Substitutions in a nanobody designed against Clostridium YyaC

The target was the putative sporulation protein YyaC from Clostridium, possibly a single domain of it. The site comprised helices and adjoining loops bearing a mixture of hydrophobic, polar and charged residues. All structures were models, and each gain, loss or preservation of binding was assessed by computation rather than measured.

Target sequence: MLSLSVYYEDEDASIKLGKFIKEIININEKVIIVCIGTDKYICDCLGPLVGSLLVDSKIPLNVYGVLNNPIHSINFEETTKEIINLYPDYKIIAIDGYLGNEEEIGYIHFGEGGINPGAAVYKKHSPIGDYAIKAVIQNVEVSDYLLKLPIRLRYIFKIATIIRDAFKYAYEI

Starting nanobody (VHH, 113 residues): DVQLVESGGGLVQPGGSLRLSCAASESIYGFSNMAWYRQGPGEQRELVAVIPFNGITKYADSVKGRFTISRDNAKNMVYLLMSNLRPEDTAVYYCNRHFGPPWGQGTQVTVSS

Predicted structure:
Amino acid sequence: MLSLSVYYEDEDASIKLGKFIKEIININEKVIIVCIGTDKYICDCLGPLVGSLLVDSKIPLNVYGVLNNPIHSINFEETTKEIINLYPDYKIIAIDGYLGNEEEIGYIHFGEGGINPGAAVYKKHSPIGDYAIKAVIQNVEVSDYLLKLPIRLRYIFKIATIIRDAFKYAYEI
Amino acid sequence: DVQLVESGGGLVQPGGSLRLSCAASESIYGFSNMAWYRQGPGEQRELVAVIPFNGITKYADSVKGRFTISRDNAKNMVYLLMSNLRPEDTAVYYCNRHFGPPWGQGTQVTVSS
């Protein structure tokens, strides 16, 4: 099983991600997308932004987590339980922005394994997803105060667009 | 805040049919997934059906083949057509955009001989 990392300013980022996504959907007949986050904070809006872009692209995918109907820390546990029960034969690609090392800011990672949102309310549950797309939005060493530093929406939007375009590539749209 | 108003419930004999309606105060396109839930007497609320904007409609095993969820995005309406109703389908039925609050008042369906 391979993993992939691309930098959001690379001209071929969407194509590289798209080829990898295409391999995953060819191996697994049934795939759904679960986008994690909320638009309450710019640094946490990547997931639902991707979700909304995927819905607008009319790709024939079941997508959970959009701007007006997000999956966030408060509803995560109940929502993921219902998704797993409703889709027992599906593989889940989870999508979220997260914190990382300063050198990793701007990188989009794709690989096996899921996402566990880091809020204290998630106790002892398995991560969501068989595969994850994780974009490093900000430095993990930033204090709570600094997490509210201005992050440009255009930065988040460009990353979300790269991910959306990767799915369009994979589904040949 | 979004309001979801359910209607169309009633008393029906086993084997009968009902069509539930859900009126939304906002565009349901923006929510993407819409769903029906139900809560029987003394039971927890359970998912009945989900209709996405794109992708495949899903049903709980207990209602597959008997219930059909549909949506009219232009009218902001979601429907649940229930056929071949059974006593165990007796519940308050709720329309929702996701798996949590806010909940509407619901509409009572009672299946009794």

Residues were numbered sequentially along each chain, not by an antibody scheme. The nanobody's CDR1 and CDR2 loops faced target residues between Val55 and Asn69, while CDR3 and the framework reached the helix carrying target Glu82 and Leu86. Each variant was made from, and compared with, the parent sequence, meaning the best design up to that point.

Variant 1. Tyrosines were placed in CDR2 in place of Asn54 and Gly55. Asn54 had hydrogen-bonded to the backbone of target Val55 and rested against target Lys58, while Gly55 had only grazed target Pro60, Leu61 and Asn62. Predicted binding was greatly reduced. Tyr55 lay against those loop residues, but Tyr54 lacked the hydrogen bond, and CDR1 lost contacts with target Asp56, Val66 and Asn69. The added bulk probably shifted the nanobody on the site.

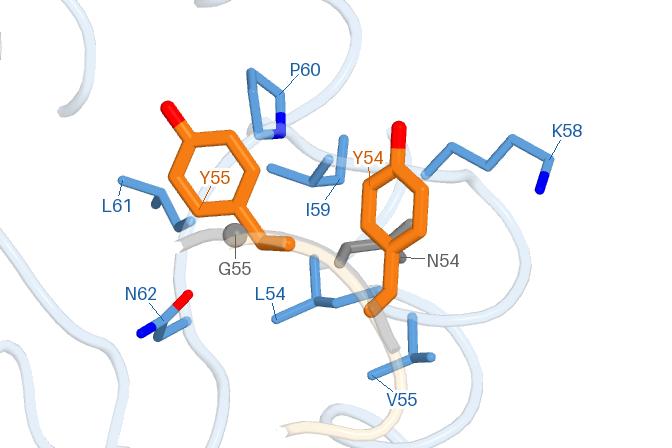
Tyrosines in place of Asn54 and Gly55 near target Val55, Lys58 and Pro60 to Asn62, with old side chains gray, new ones orange and target residues blue. These views use one predicted model apiece and draw its polar contacts as dashes; the description keeps to bonds found in a majority of the models.

Variant 2. Tyrosine was introduced alone in place of Asn54, the CDR2 residue bonded to the target Val55 backbone. Computed binding went down. The ring contacted target Val55 and Lys58, but the hydrogen bond disappeared, as did that between the binder's Phe31 backbone and target Asn69. A compact amide apparently suited this exposed backbone better than a large ring.

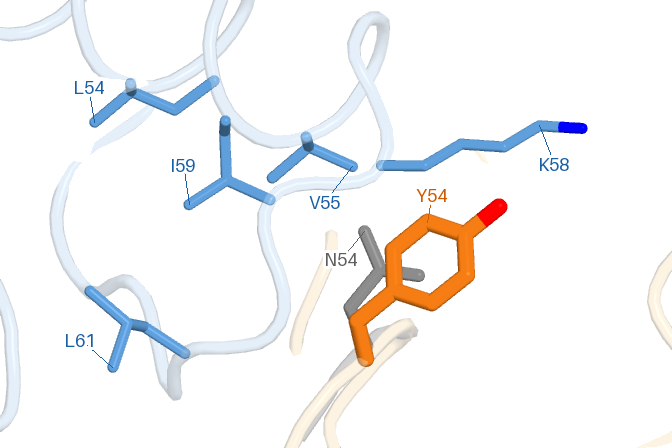
Tyrosine in place of Asn54, with target Val55, Lys58 and Ile59.

Variant 3. CDR1 received glutamine in place of Tyr29, which had hydrogen-bonded to target Asp56, and tyrosine in place of Phe31, which had lain against target Asn68. The pair was predicted to be neutral, and the parent sequence was retained. Gln29 hardly reached Asp56, whereas Tyr31 preserved both the Asn68 contact and a backbone hydrogen bond to target Asn69. Binder Ser32 gained a bond to the target Val63 backbone, which may have offset the loss.

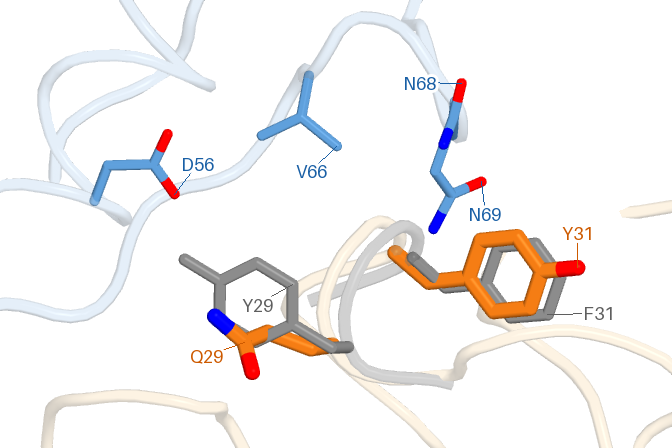
Glutamine in place of Tyr29 and tyrosine in place of Phe31, with target Asp56, Asn68 and Asn69.

Variant 4. Tryptophan was used in place of Tyr29, the CDR1 partner of target Asp56. This variant came out behind in the prediction. The indole only brushed target Val55 and Asp56, and binder Phe31 lost its bond to target Asn69, although Phe99 gained contact with target Ile71. The larger ring evidently could not reproduce the placement of tyrosine and its hydroxyl.

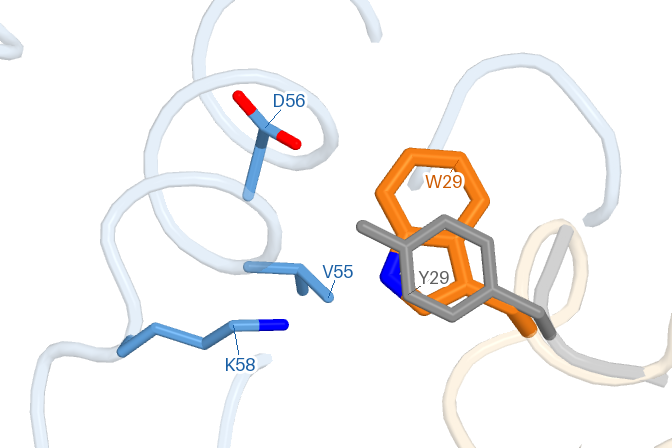
Tryptophan in place of Tyr29, with target Val55, Asp56 and Lys58.

Variant 5. Arginine was introduced in place of Ile56, a CDR2 residue whose backbone had hydrogen-bonded to target Asn62. Predicted binding was improved, and the variant became the parent sequence. Arg56 lay against target Pro60 and no longer made the Asn62 bond. Binder Tyr29 moved from target Asp56 to Val55, Ser32 bonded to the target Val63 backbone, and Asn54 released target Val55 and Lys58. No salt bridge appeared, so the benefit may have come from a long side chain covering the proline or from the wider rearrangement.

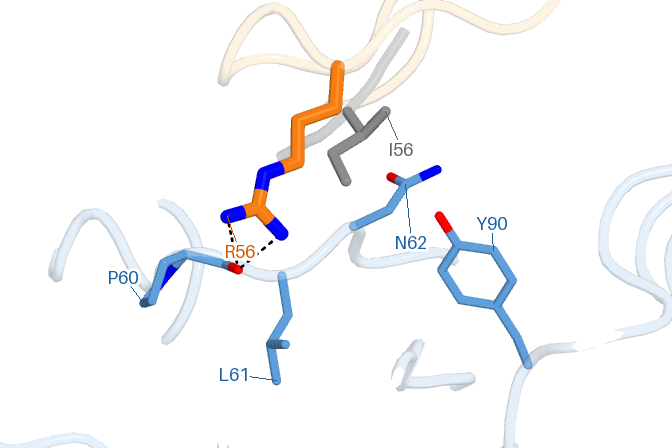
Arginine in place of Ile56, with target Pro60, Leu61, Asn62 and Tyr90.

Variant 6. Glutamine was introduced alone in place of Tyr29 in CDR1, which now rested on target Val55 and hydrogen-bonded to its backbone. The substitution was predicted to diminish binding. Gln29 made no lasting contact, and CDR2 exchanged contacts with target Ile59 and Leu61 for others with Val55, Lys58 and Asn62. Glutamine probably lacked the reach and flat surface of tyrosine. The neutral prediction for variant 3 may have depended on Tyr31 or on the earlier parent sequence.

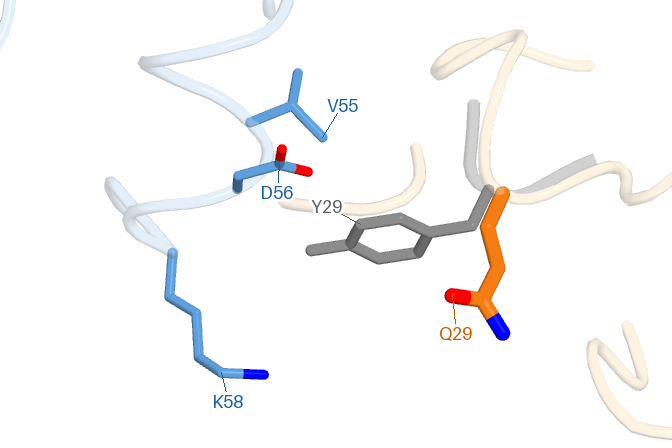
Glutamine in place of Tyr29, with target Val55, Asp56 and Lys58.

Variant 7. Aspartate was used in place of Phe53, whose ring had extended from CDR2 across target Val55, Lys58 and Ile59. The change was predicted to be deleterious. Of these, Asp53 touched only Val55, and binder Asn33 and Pro52 lost hold of target Asn62. Although Tyr29 and Asn54 recovered their original hydrogen bonds, a carboxylate beside a hydrophobic valine, and not far from target Asp56, was plausibly unfavorable.

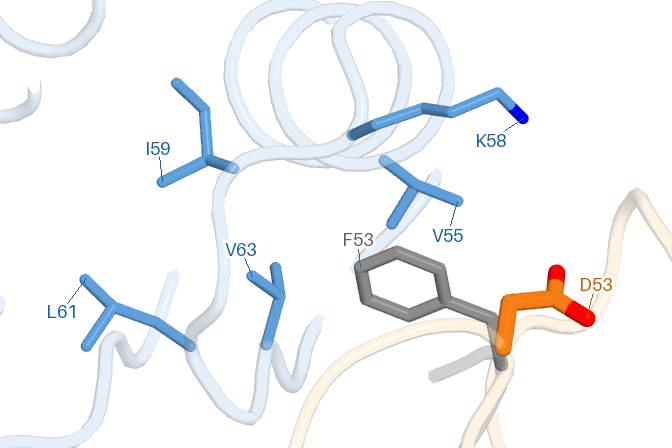
Aspartate in place of Phe53, with target Val55, Lys58 and Ile59.

Variant 8. CDR2 received asparagine in place of Phe53 and isoleucine in place of Lys58. Phe53 had covered target Val55, Lys58 and Ile59, and the binder's lysine had lain along target Leu86, Tyr87 and Tyr90. Computed binding went up, and both substitutions were carried forward. Asn53 kept only the Val55 contact and Ile58 only that with Tyr87, while binder Tyr29 and Asn54 regained their original hydrogen bonds. Similar shifts had occurred in variant 7, so they did not explain the gain. An uncharged residue beside target Val55, a nonpolar one beside Tyr87, or both may have been responsible.

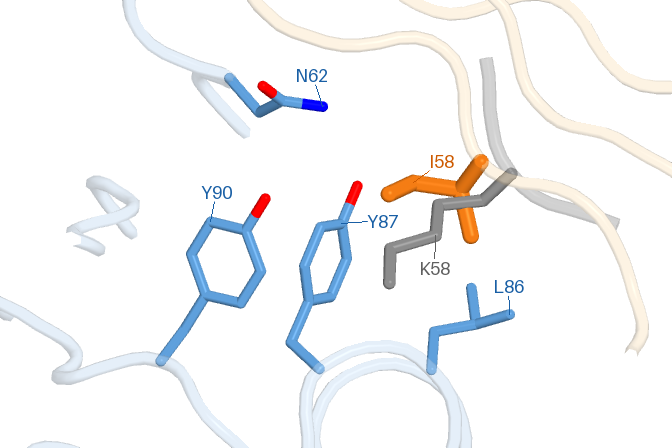
Isoleucine in place of binder Lys58, with target Leu86, Tyr87 and Tyr90.

Variant 9. Threonine was introduced in place of Ser32 in CDR1, and aspartate in place of Ile58 in CDR2. The serine had touched target Val66 and bonded to the Val63 backbone, and the isoleucine had rested on target Tyr87. This variant came out far behind in the prediction. Thr32 contacted target Val55 and Val66 without the hydrogen bond, Asp58 scarcely met the target, and binder Phe31 lost its bond to target Asn69. Crowding at position 32 and charge beside a hydrophobic patch were both plausible causes, but were not separated.

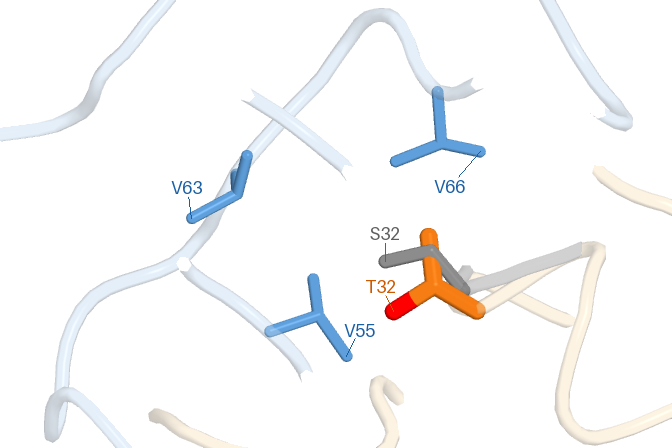
Threonine in place of Ser32, with target Val55, Val63 and Val66.

Variant 10. Aspartate was used in place of Pro101, a CDR3 residue with no persistent target contact. The substitution was predicted to boost binding and entered the parent sequence. Asp101 also stayed clear of the target, but binder His98 gained a hydrogen bond to target Tyr64, and Pro52 met target Asn62. Bonds from binder Tyr37 to target Glu82 and from Arg97 to target Asn69 were lost. The effect was presumably indirect, with removal of the rigid proline perhaps letting CDR3 settle differently.

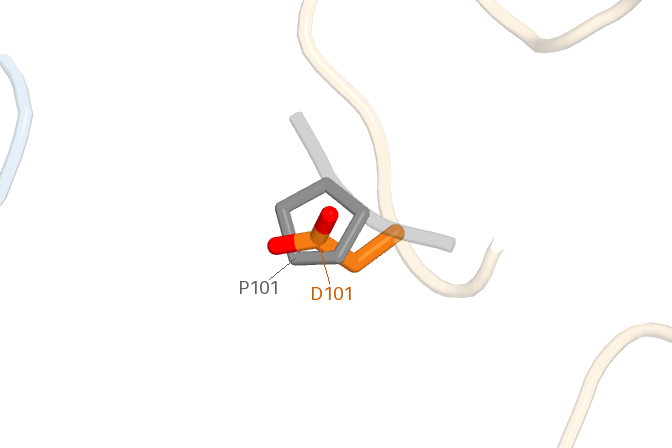
Aspartate in place of Pro101, with no target residue close enough to be drawn.

Variant 11. Tyrosine was introduced in place of Ser32, which sat in CDR1 against target Val66. Computed binding went down sharply. Tyr32 hydrogen-bonded to target Asp56 and the Ser52 backbone and touched Val55 and Val66, while binder Tyr29 lost contact with target Val55 and Pro52 with target Asn62. Despite its new interactions, the ring probably took up room needed by neighboring residues.

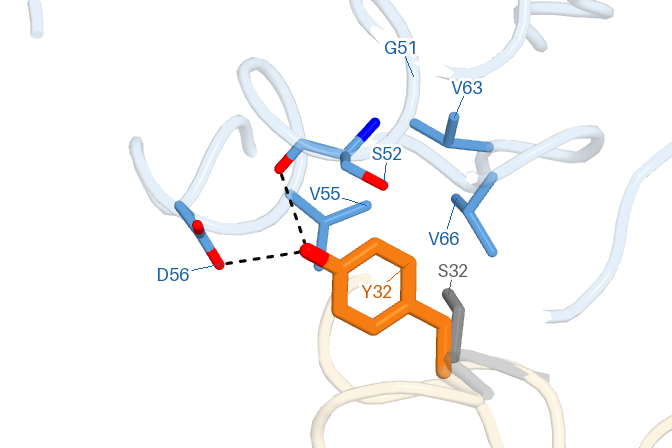
Tyrosine in place of Ser32, with target Ser52, Val55, Asp56 and Val66.

Variant 12. Leucine was used in place of His98 in CDR3. The histidine had rested on and hydrogen-bonded to target Tyr64, and its backbone had bonded to target Asn69. Predicted binding was reduced. Leu98 still touched Tyr64 but made neither bond, and a new bond from binder Arg56 to target Tyr90 did not compensate. The position appeared to need a polar group as well as surface contact.

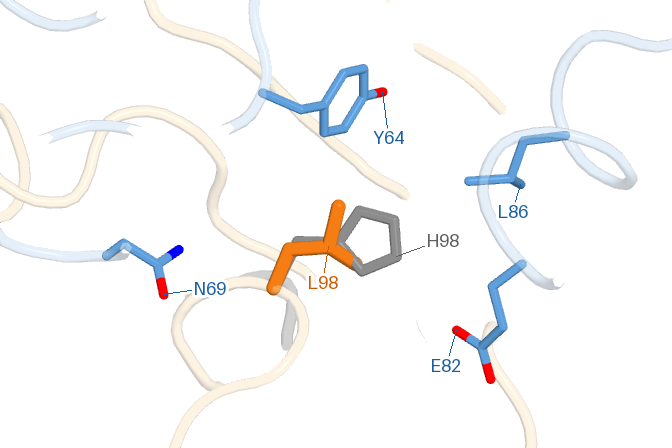
Leucine in place of His98, with target Tyr64 and Asn69.

Variant 13. CDR2 received arginine in place of Asn53, which had touched target Val55, and glycine in place of Asn54, which had bonded to the Val55 backbone and contacted target Lys58. The pair was predicted to be strongly deleterious. Arg53 stayed on Val55, but Gly54 only skimmed the target loop, and binder Tyr29 lost its bond to target Asp56. Removal of the Asn54 amide was a likely cause, although positive charge near target Lys58 may also have contributed.

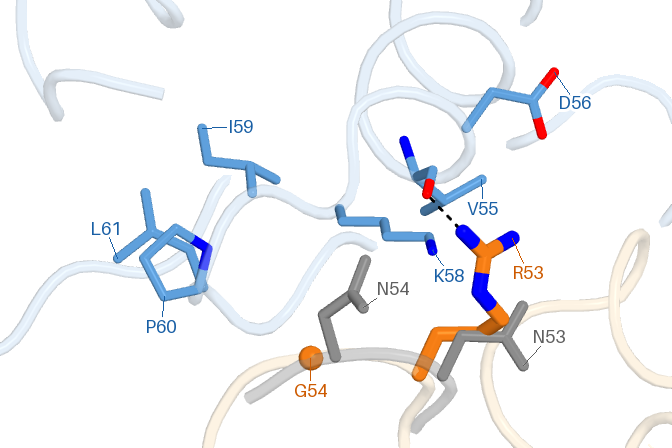
Arginine in place of Asn53 and glycine in place of Asn54, with target Val55, Asp56 and Lys58.

Variant 14. CDR1 received proline in place of Gly30, which had lightly touched target Val66 and Asn68, and arginine in place of Ser32, which had sat against Val66. Predicted binding was greatly reduced. The complex could not be modelled reliably, so no contacts were assigned. Proline may have distorted the loop, or arginine may have overfilled the space beside Val66.

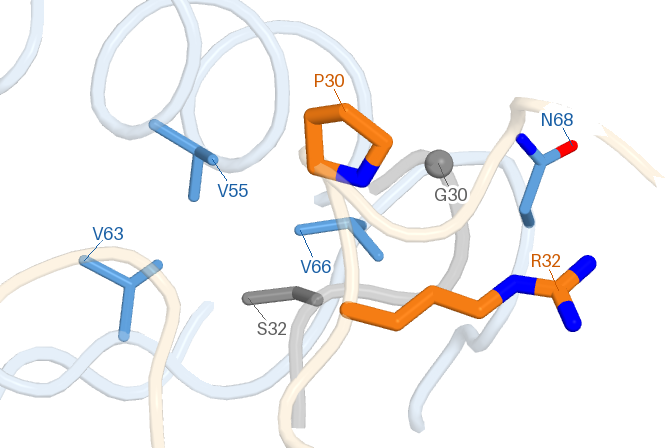
Proline in place of Gly30 and arginine in place of Ser32, with target Val55, Val66 and Asn68.

Variant 15. Valine was used in place of Ile58, the CDR2 residue resting on target Tyr87. Predicted binding was essentially unchanged, and the parent sequence was kept. Val58 maintained the Tyr87 contact, although binder Pro52 drew away from target Asn62. Either branched nonpolar side chain seemed sufficient here.

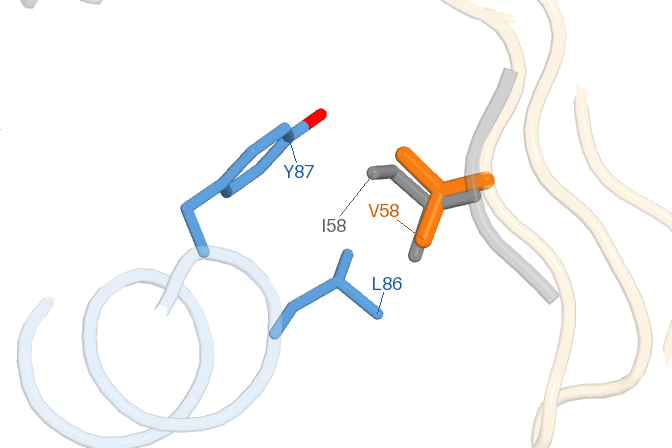
Valine in place of Ile58, with target Leu86 and Tyr87.

The best design was variant 10, carrying Asn53, Arg56, Ile58 and Asp101. It came out far ahead of the starting nanobody in the prediction, and its interface was modelled with confidence.

Final sequence: DVQLVESGGGLVQPGGSLRLSCAASESIYGFSNMAWYRQGPGEQRELVAVIPNNGRTIYADSVKGRFTISRDNAKNMVYLLMSNLRPEDTAVYYCNRHFGDPWGQGTQVTVSS

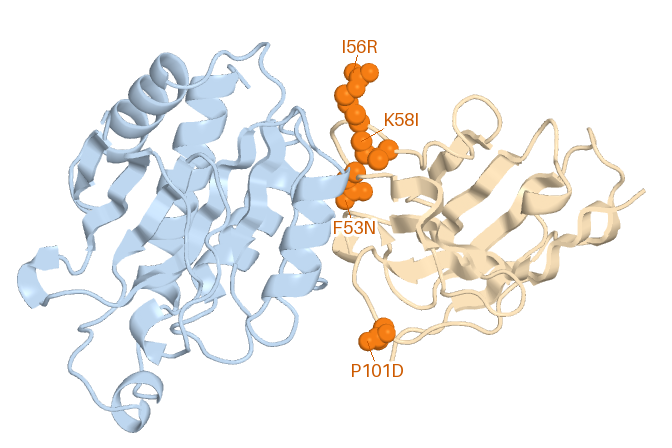
The final complex, with the target pale blue, the binder pale orange and side chains that differ from the start as orange spheres.

Overall, the predictions favored a binder that paired polar groups with the target's side chains and exposed backbone without crowding the site. In CDR1, they favored tyrosine at position 29 against target Val55 and Asp56, and a small serine at 32 against Val66. In CDR2, the preferred set was asparagine at 53 and 54 beside target Val55, arginine at 56 near Pro60 and Asn62, and isoleucine or valine at 58 against Tyr87, although Asn53 and Ile58 were introduced only together. In CDR3, histidine at 98 suited target Tyr64, and aspartate at 101 helped without touching the target. Binder Phe31, Asn33, Leu47, Arg97 and Phe99 also carried the modelled interface, from target Val63 to Leu86, but were not varied individually.

The predictions disfavored larger residues at binder position 32, loss of the amide at 54, glutamine alone or tryptophan at 29, aspartate at 53 and leucine at 98. Aspartate at 58 was suspect, though seen only in combination. New contacts from a bulky side chain did not improve predicted binding when they came at the expense of neighboring interactions.